# Nanobody mutations at the interface with NifT

The target was the nitrogen fixation protein NifT from Pseudomonadota.

Target sequence: MPEVILRRNAQGTLLCYVAKRDLEAAVVAMEHDAEDRWGGTLSLANGERFFIEPRSSRPALPVTLRANKV

Starting nanobody, numbered sequentially along the chain: QVQLQESGGGLVAAGGSLRLSCAASGNTDDIAMMGWYRQAPGKERELVASILGTRIAKYADSVKGRFTISRDNAKNTVYLAMASLKPEDTAVYYCAAIFDEDFDFRNWENPRFDYWGQGTQVTVSS

This is the structural model for those sequences.
């Protein structure tokens, strides 16, 4: 079960840290990024994509989530 | 099991700098998080800095902007670069670690460390 941490750095960049791989990359796209719908497919700057279960509200960051590589 | 050995402590004038090192031996690839604690005379041990993997660092408010934690790419050494030192930074500094199997990834901001070094004294004179 992979888990990721989503966080913003001091420059405001959204970063995705992938547990067990010690890998962090910027999130360049997110399928849903609205106040009332957030999540879905994340596209990372390294070319990888992850799916996080969409939810009905934007969470506070940092947040730990289950993410499946797609 | 991991074994932790701190070095780099000493006496320094206020405003000065020191760099602490902690060498880990054993199963260092299984260490999820490393950190630095300090304990001043008559005070409880406090977390100074922690680093998840080699990427995500967190600091106590009292040292933010002055101290930098880092971990080398081989993951067997953690560092604490200490700048703009103040007399109140005087303490014994301890390296600490937690393994992946014991690590609560959902509570990474409030780690509970299981492994500790012997400590290294830092004394900041006025």
């Amino acid at each position: 079960m992979p888990e990721v941490i989503l966080r913003r750095n001091a420059q405001g960049t959204l970063l995705c840290y992938v547990a067990k791989r010690d890998l962090e990359a910027a999130v360049v796209a997110m399928e849903h990024d609205a106040e009332d719908r957030w999540g879905g497919t994340l596209s990372l700057a390294n070319g990888e994509r992850f799916f996080i279960e969409p939810r009905s509200s934007r969470p506070a960051l940092p947040v730990t989530l289950r993410a499946n590589k797609v | 099991q991991v074994q932790l050995q701190e070095s780099g402590g000493g006496l320094v004038a206020a405003g000065g700098s020191l760099r602490l090192s902690c060498a880990a031996s054993g199963n260092t690839d299984d260490i999820a998080m490393m950190g630095w604690y300090r304990q001043a005379p008559g005070k409880e041990r406090e977390l100074v800095a922690s680093i998840l993997g080699t990427r995500i660092a967190k600091y106590a408010d009292s040292v933010k902007g002055r101290f930098t934690i880092s971990r080398d790419n081989a993951k067997n050494t953690v560092y604490l670069a200490m700048a703009s030192l103040k007399p109140e930074d005087t303490a014994v500094y301890y390296c600490a670690a937690i393994f992946d199997e014991d690590f609560d990834f959902r509570n990474w901001e409030n780690p509970r460390f299981d492994y500790w070094g012997q400590g290294t004294q830092v004394t900041v004179s006025s």

Nothing was measured in the laboratory: every structure was computed, and every effect was judged from a prediction.

## CDR2 and position 100 of CDR3

Trial 1 combined R55H and D100N. In CDR2, Arg55 lay against target Tyr17 and hydrogen-bonded to the backbone of target Asp22, while Asp100 in CDR3 made no steady contact. Predicted binding was stronger, and the pair became the template for further mutations. His55 kept those interactions and also packed against target Asp22 and Glu24, whereas Asn100 remained unengaged. Binder Phe105 gained a hydrogen bond from its backbone to target Thr64 but left Val4, Ile5 and Tyr17. The compact imidazole may have fitted better, although neither mutation could be credited alone.

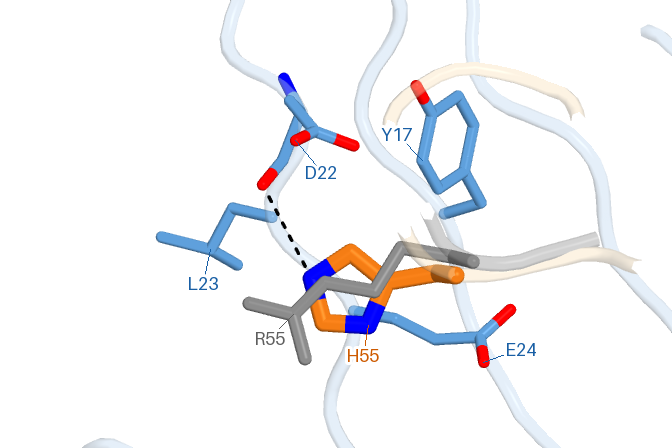
R55H beside target Tyr17, Asp22, Leu23 and Glu24, with the old side chain gray, the new one orange and target residues blue. Throughout, dashed lines are the polar contacts of just the one model drawn; the text goes by what most predictions agree on, which may be fewer bonds.

Trial 2, N100Q, lengthened the unengaged Asn100. Predicted binding was essentially unchanged, and the template kept asparagine. Gln100 only grazed target Lys20, and a hydrogen bond gained between binder His55 and target Asp22 brought no evident benefit.

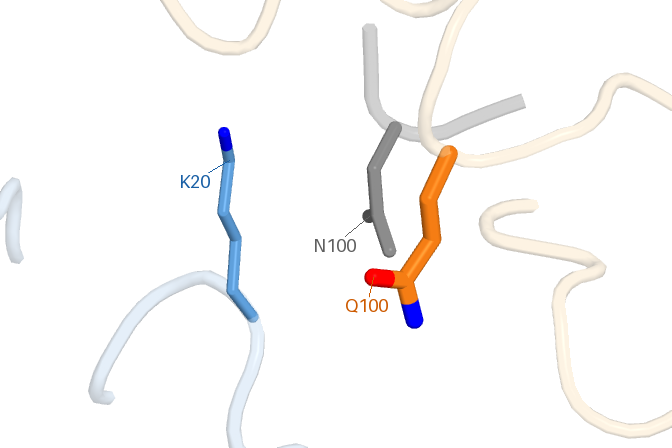
N100Q with target Lys20.

In trial 3, I56Q replaced a CDR2 isoleucine that rested on target Arg7 and Tyr17. Predicted binding became much weaker, so Ile56 stayed. The variant could not be placed reliably, but a polar amide was probably a poor cover for the tyrosine ring and the arginine's aliphatic stem.

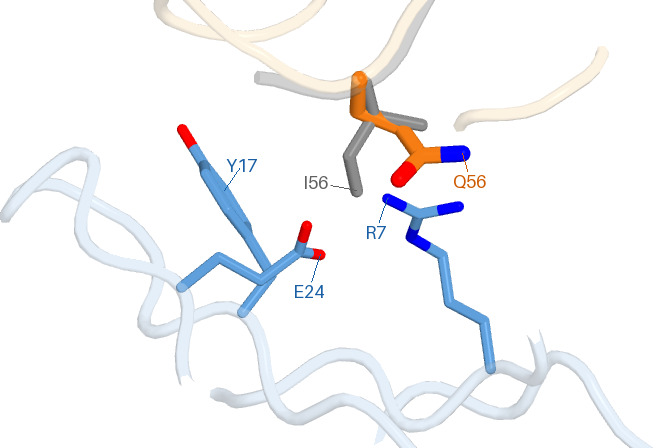
I56Q superimposed on the template's pose, with target Arg7, Tyr17 and Glu24.

Trial 4 paired I56M, at the same contact, with N100E, where asparagine had no steady partner. The pair weakened predicted binding and was dropped. No dependable pose emerged. Flexible methionine may have fitted less well than branched isoleucine, but the added negative charge could also have been responsible.

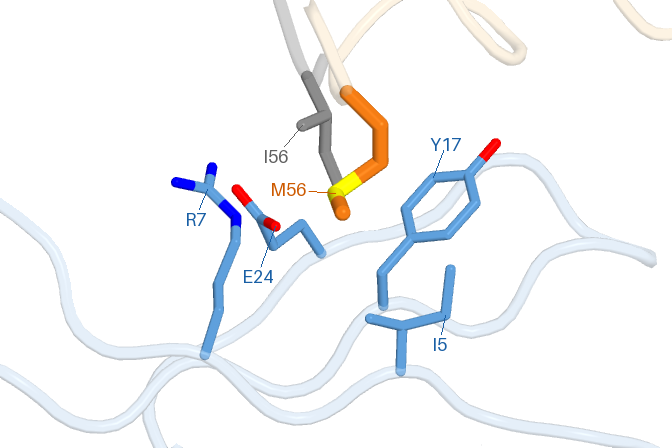
I56M with target Ile5, Arg7, Tyr17 and Glu24.

## CDR3 near target Thr64

Trial 5 introduced F105R. Phe105 packed against target Ala19 and Lys20, with its backbone hydrogen-bonded to target Thr64. Much weaker predicted binding left the template as it was. The variant's position was uncertain; plausibly, a positive charge was unwelcome beside the target's alanine and lysine.

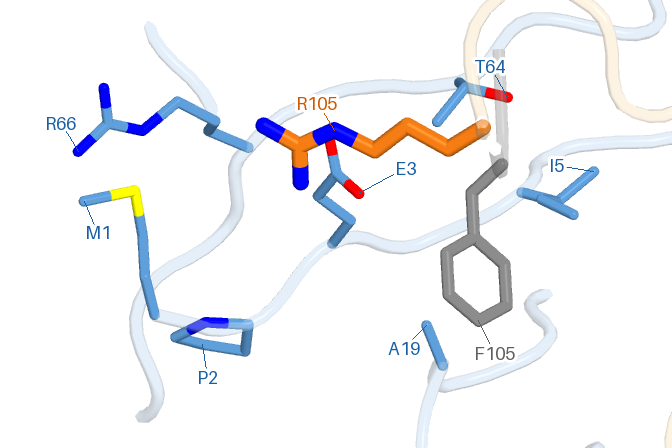
F105R overlaid on the template's pose, with target Met1, Pro2, Glu3, Ile5, Ala19, Thr64 and Arg66.

R106Y followed in trial 6. Arg106 touched target Thr64 in the template; in the starting design it had formed a salt bridge with target Glu3 while lying close to target Arg66. Predicted binding was much stronger, and the mutation was carried forward. Tyr106 packed against both Glu3 and Thr64 of the target, suggesting that a broad, neutral ring covered these strands well without bringing a like charge near Arg66.

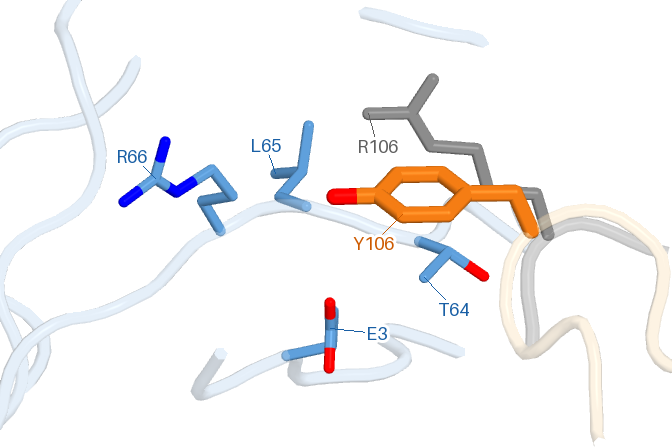
R106Y with target Glu3, Thr64, Leu65 and Arg66.

## CDR2 around target Tyr17

Trial 7 combined H55R and E109G. His55 contacted target Tyr17, Asp22, Leu23 and Glu24, with a hydrogen bond to Asp22, while Glu109 in CDR3 only brushed target Pro62. Predicted binding was weaker, and neither mutation was kept. Arg55 retained only the Tyr17 packing and a hydrogen bond to the Asp22 backbone, and Gly109 had no steady contact. The narrower footprint was consistent with trial 1, although glycine might also have loosened CDR3.

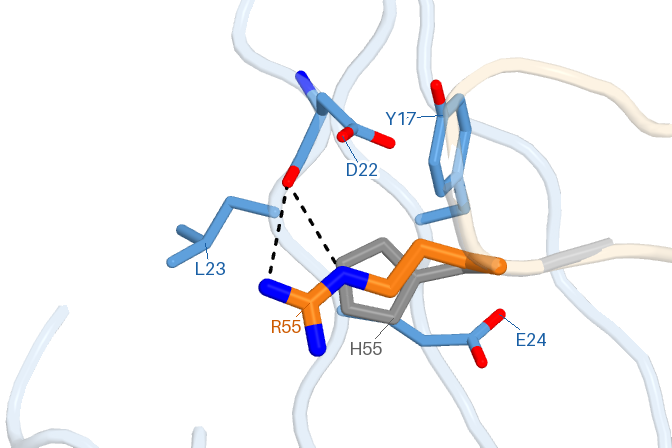
H55R with target Tyr17, Asp22, Leu23 and Glu24.

In trial 8, G53S added a side chain where the binder's glycine lightly touched target Tyr17 and Asp22. Predicted binding weakened sharply, and glycine was retained. No reliable pose was obtained. There may have been no room for a side chain, or the loop may have needed backbone angles that glycine adopts most easily.

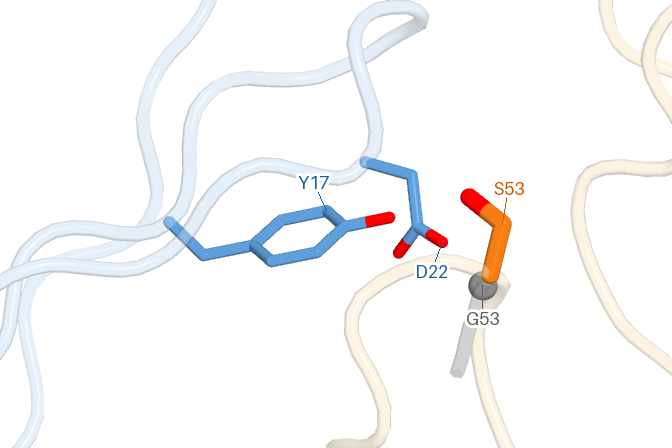
G53S superimposed on the template's pose, with target Tyr17 and Asp22.

Trial 9, L52I, exchanged a leucine lying against target Tyr17 for its isomer. The template kept Leu52, as predicted binding was weaker. Ile52 still met Tyr17, and binder Ile56 additionally reached target Ile5, so the contacts did not explain the loss. Branching nearer the backbone may have strained the fit.

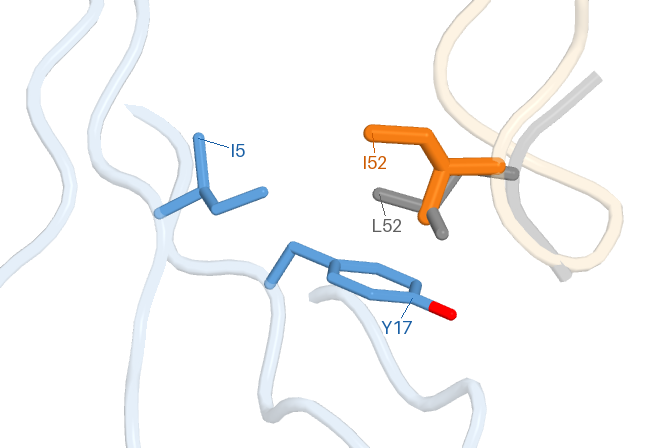
L52I with target Ile5 and Tyr17.

## The loops around target Lys20

Trial 10 placed F105K at the ring that contacted target Ala19 and Lys20. Predicted binding was far weaker, and the mutation was discarded. As with arginine, the variant had no trustworthy pose, again suggesting that a flexible cation could not stand in for the ring.

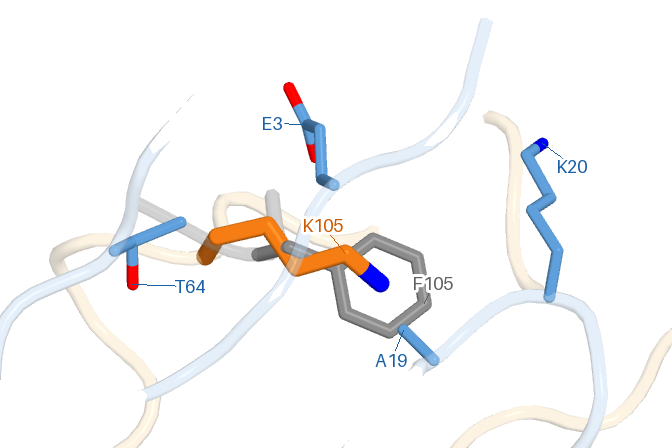
F105K with target Glu3, Ala19, Lys20 and Thr64.

In trial 11, F105Y added a hydroxyl to that same ring. Predicted binding grew stronger, and Tyr105 entered the template. It preserved the packing on target Ala19 and Lys20 and the backbone hydrogen bond to Thr64, while adding a hydrogen bond to the Lys20 backbone. The hydroxyl probably anchored a ring that already fitted.

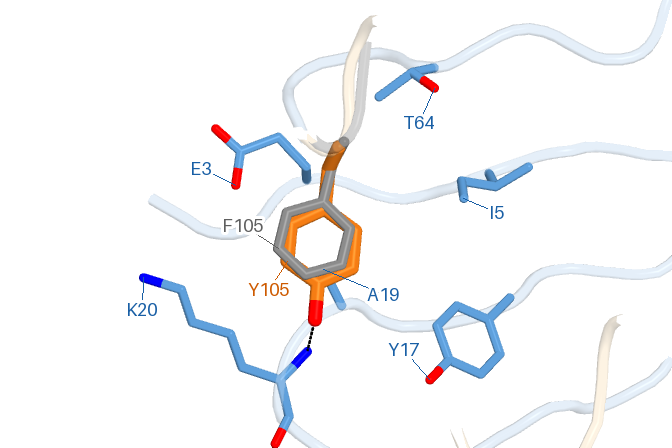
F105Y with target Glu3, Ile5, Tyr17, Ala19, Lys20 and Thr64.

Trial 12 joined G53K and E109L. Gly53 made light contact with target Tyr17 and Asp22, as did Glu109 with target Pro62. The pair gave much weaker predicted binding and was not adopted. The complex could not be modelled with confidence. Given the result with serine, Lys53 was the likelier cause, but Leu109 was never tested alone.

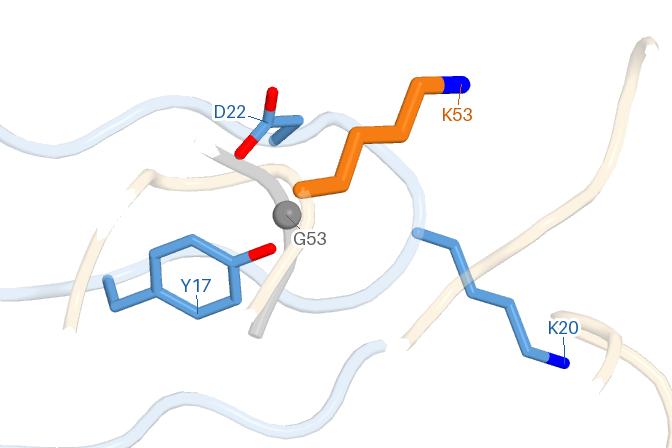
G53K overlaid on the template's pose, with target Tyr17, Lys20 and Asp22.

Trial 13, Y105L, removed the ring that packed on target Ala19 and Lys20 and hydrogen-bonded to the latter's backbone. Predicted binding was weaker, so tyrosine stayed. Leu105 touched target Glu3, Ile5, Ala19 and Thr64 and kept its backbone hydrogen bond to Thr64, but lost Lys20. Nonpolar bulk apparently sustained the pose without replacing the tyrosine's reach.

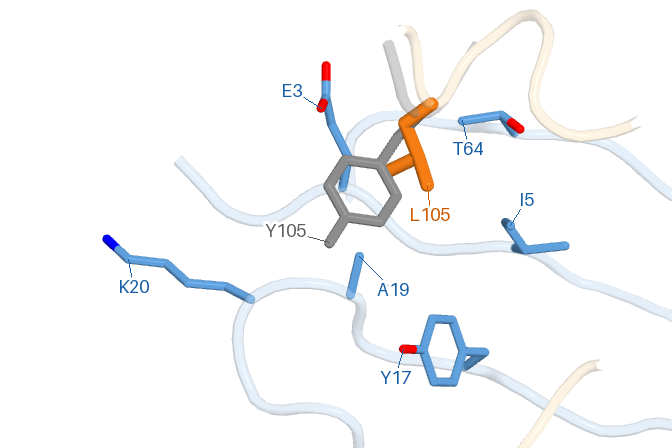
Y105L with target Glu3, Ile5, Tyr17, Ala19, Lys20 and Thr64.

Trial 14 combined N100D and Y106N. Asn100 by then rested against target Lys20, and Tyr106 covered target Glu3 and Thr64. Predicted binding weakened, and the template was unchanged. Asp100 formed a salt bridge with Lys20, Asn106 hydrogen-bonded to Glu3, and the backbone of binder His55 gained a hydrogen bond to target Arg7. These polar links may not have repaid the lost aromatic packing, though the two mutations' effects were not separated.

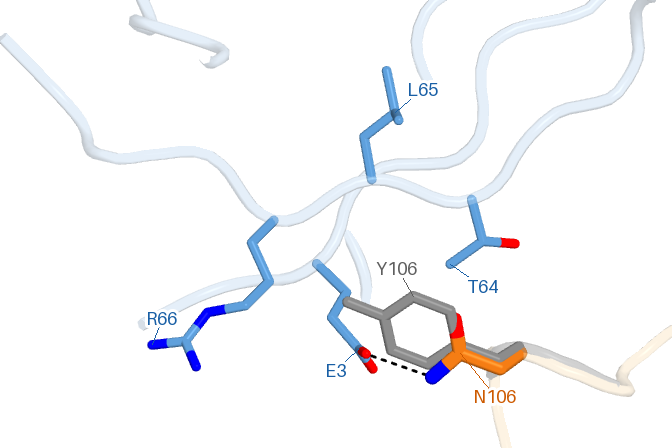
Y106N with target Glu3, Thr64, Leu65 and Arg66.

## The base of CDR3, and CDR1

In trial 15, E101D shortened a CDR3 glutamate with no steady target contact. Predicted binding stayed about the same, and Glu101 was kept. Asp101 carried the same charge and likewise found no partner.

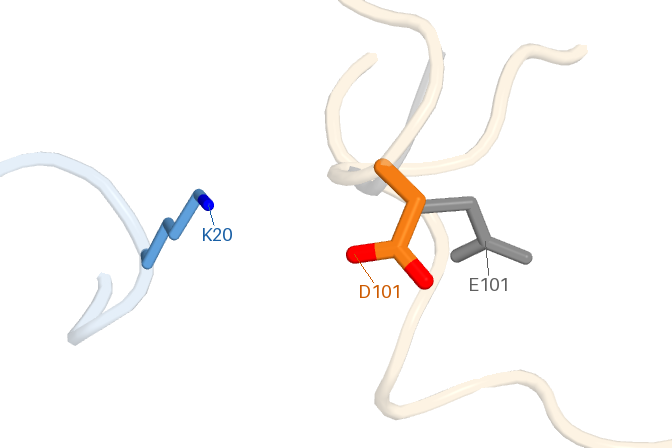
E101D with target Lys20.

Trial 16, F99S, replaced a CDR3 phenylalanine that also lacked a steady contact. There was little difference in predicted binding, and the template stood. Ser99 remained clear of the target, suggesting that this ring contributed little to the interface.

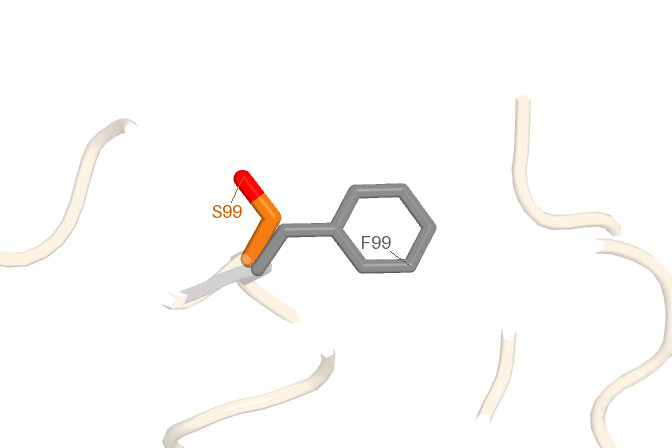
F99S, with no target residue close enough to be drawn.

Trial 17 made D29S at a CDR1 aspartate that did not engage the target. Predicted binding was comparable, and the mutation was not carried forward. Ser29 made no contact either, so the charge was probably too remote to matter.

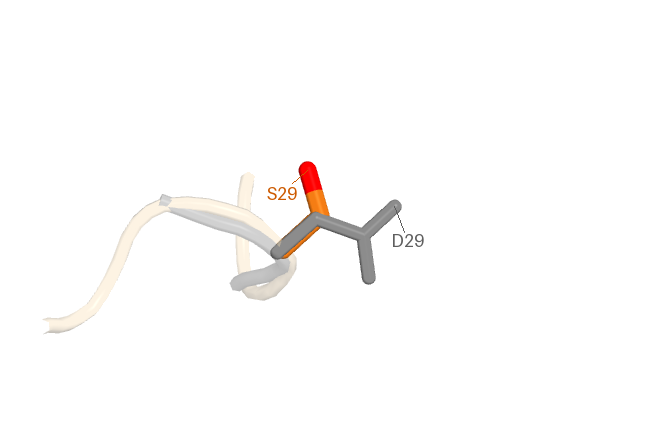
D29S, with no target residue near enough to show.

## What NifT wants from a binder

The best design came from trial 11 and carried R55H, D100N, F105Y and R106Y. Its interface was modelled with confidence, and its predicted binding was much stronger than that of the starting nanobody.

Final sequence: QVQLQESGGGLVAAGGSLRLSCAASGNTDDIAMMGWYRQAPGKERELVASILGTHIAKYADSVKGRFTISRDNAKNTVYLAMASLKPEDTAVYYCAAIFNEDFDYYNWENPRFDYWGQGTQVTVSS

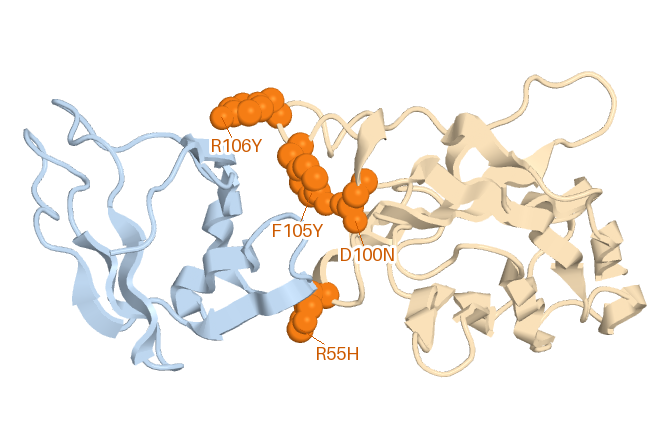
The final complex, with the target pale blue, the binder pale orange and side chains that differ from the start as orange spheres.

In CDR2, the predictions favored close packing around target Tyr17: leucine at 52, glycine at 53, a branched nonpolar isoleucine at 56 and, less certainly, histidine at 55. In CDR3 they favored tyrosine at 105, to cover target Ala19 and Lys20 and bond to the Lys20 backbone, and tyrosine at 106, across target Glu3 and Thr64. Binder Thr54, hydrogen-bonded to target Asp22, and Trp108, on target Ile5 and Pro62, also carried the interface but were never varied. Binder positions 29, 99 and 101 tolerated the mutations tried, and 100 accepted either amide.

The predictions argued against a side chain at binder position 53, a polar amide at 56, a positive charge at 105 or 106, and replacing either tyrosine with a smaller residue.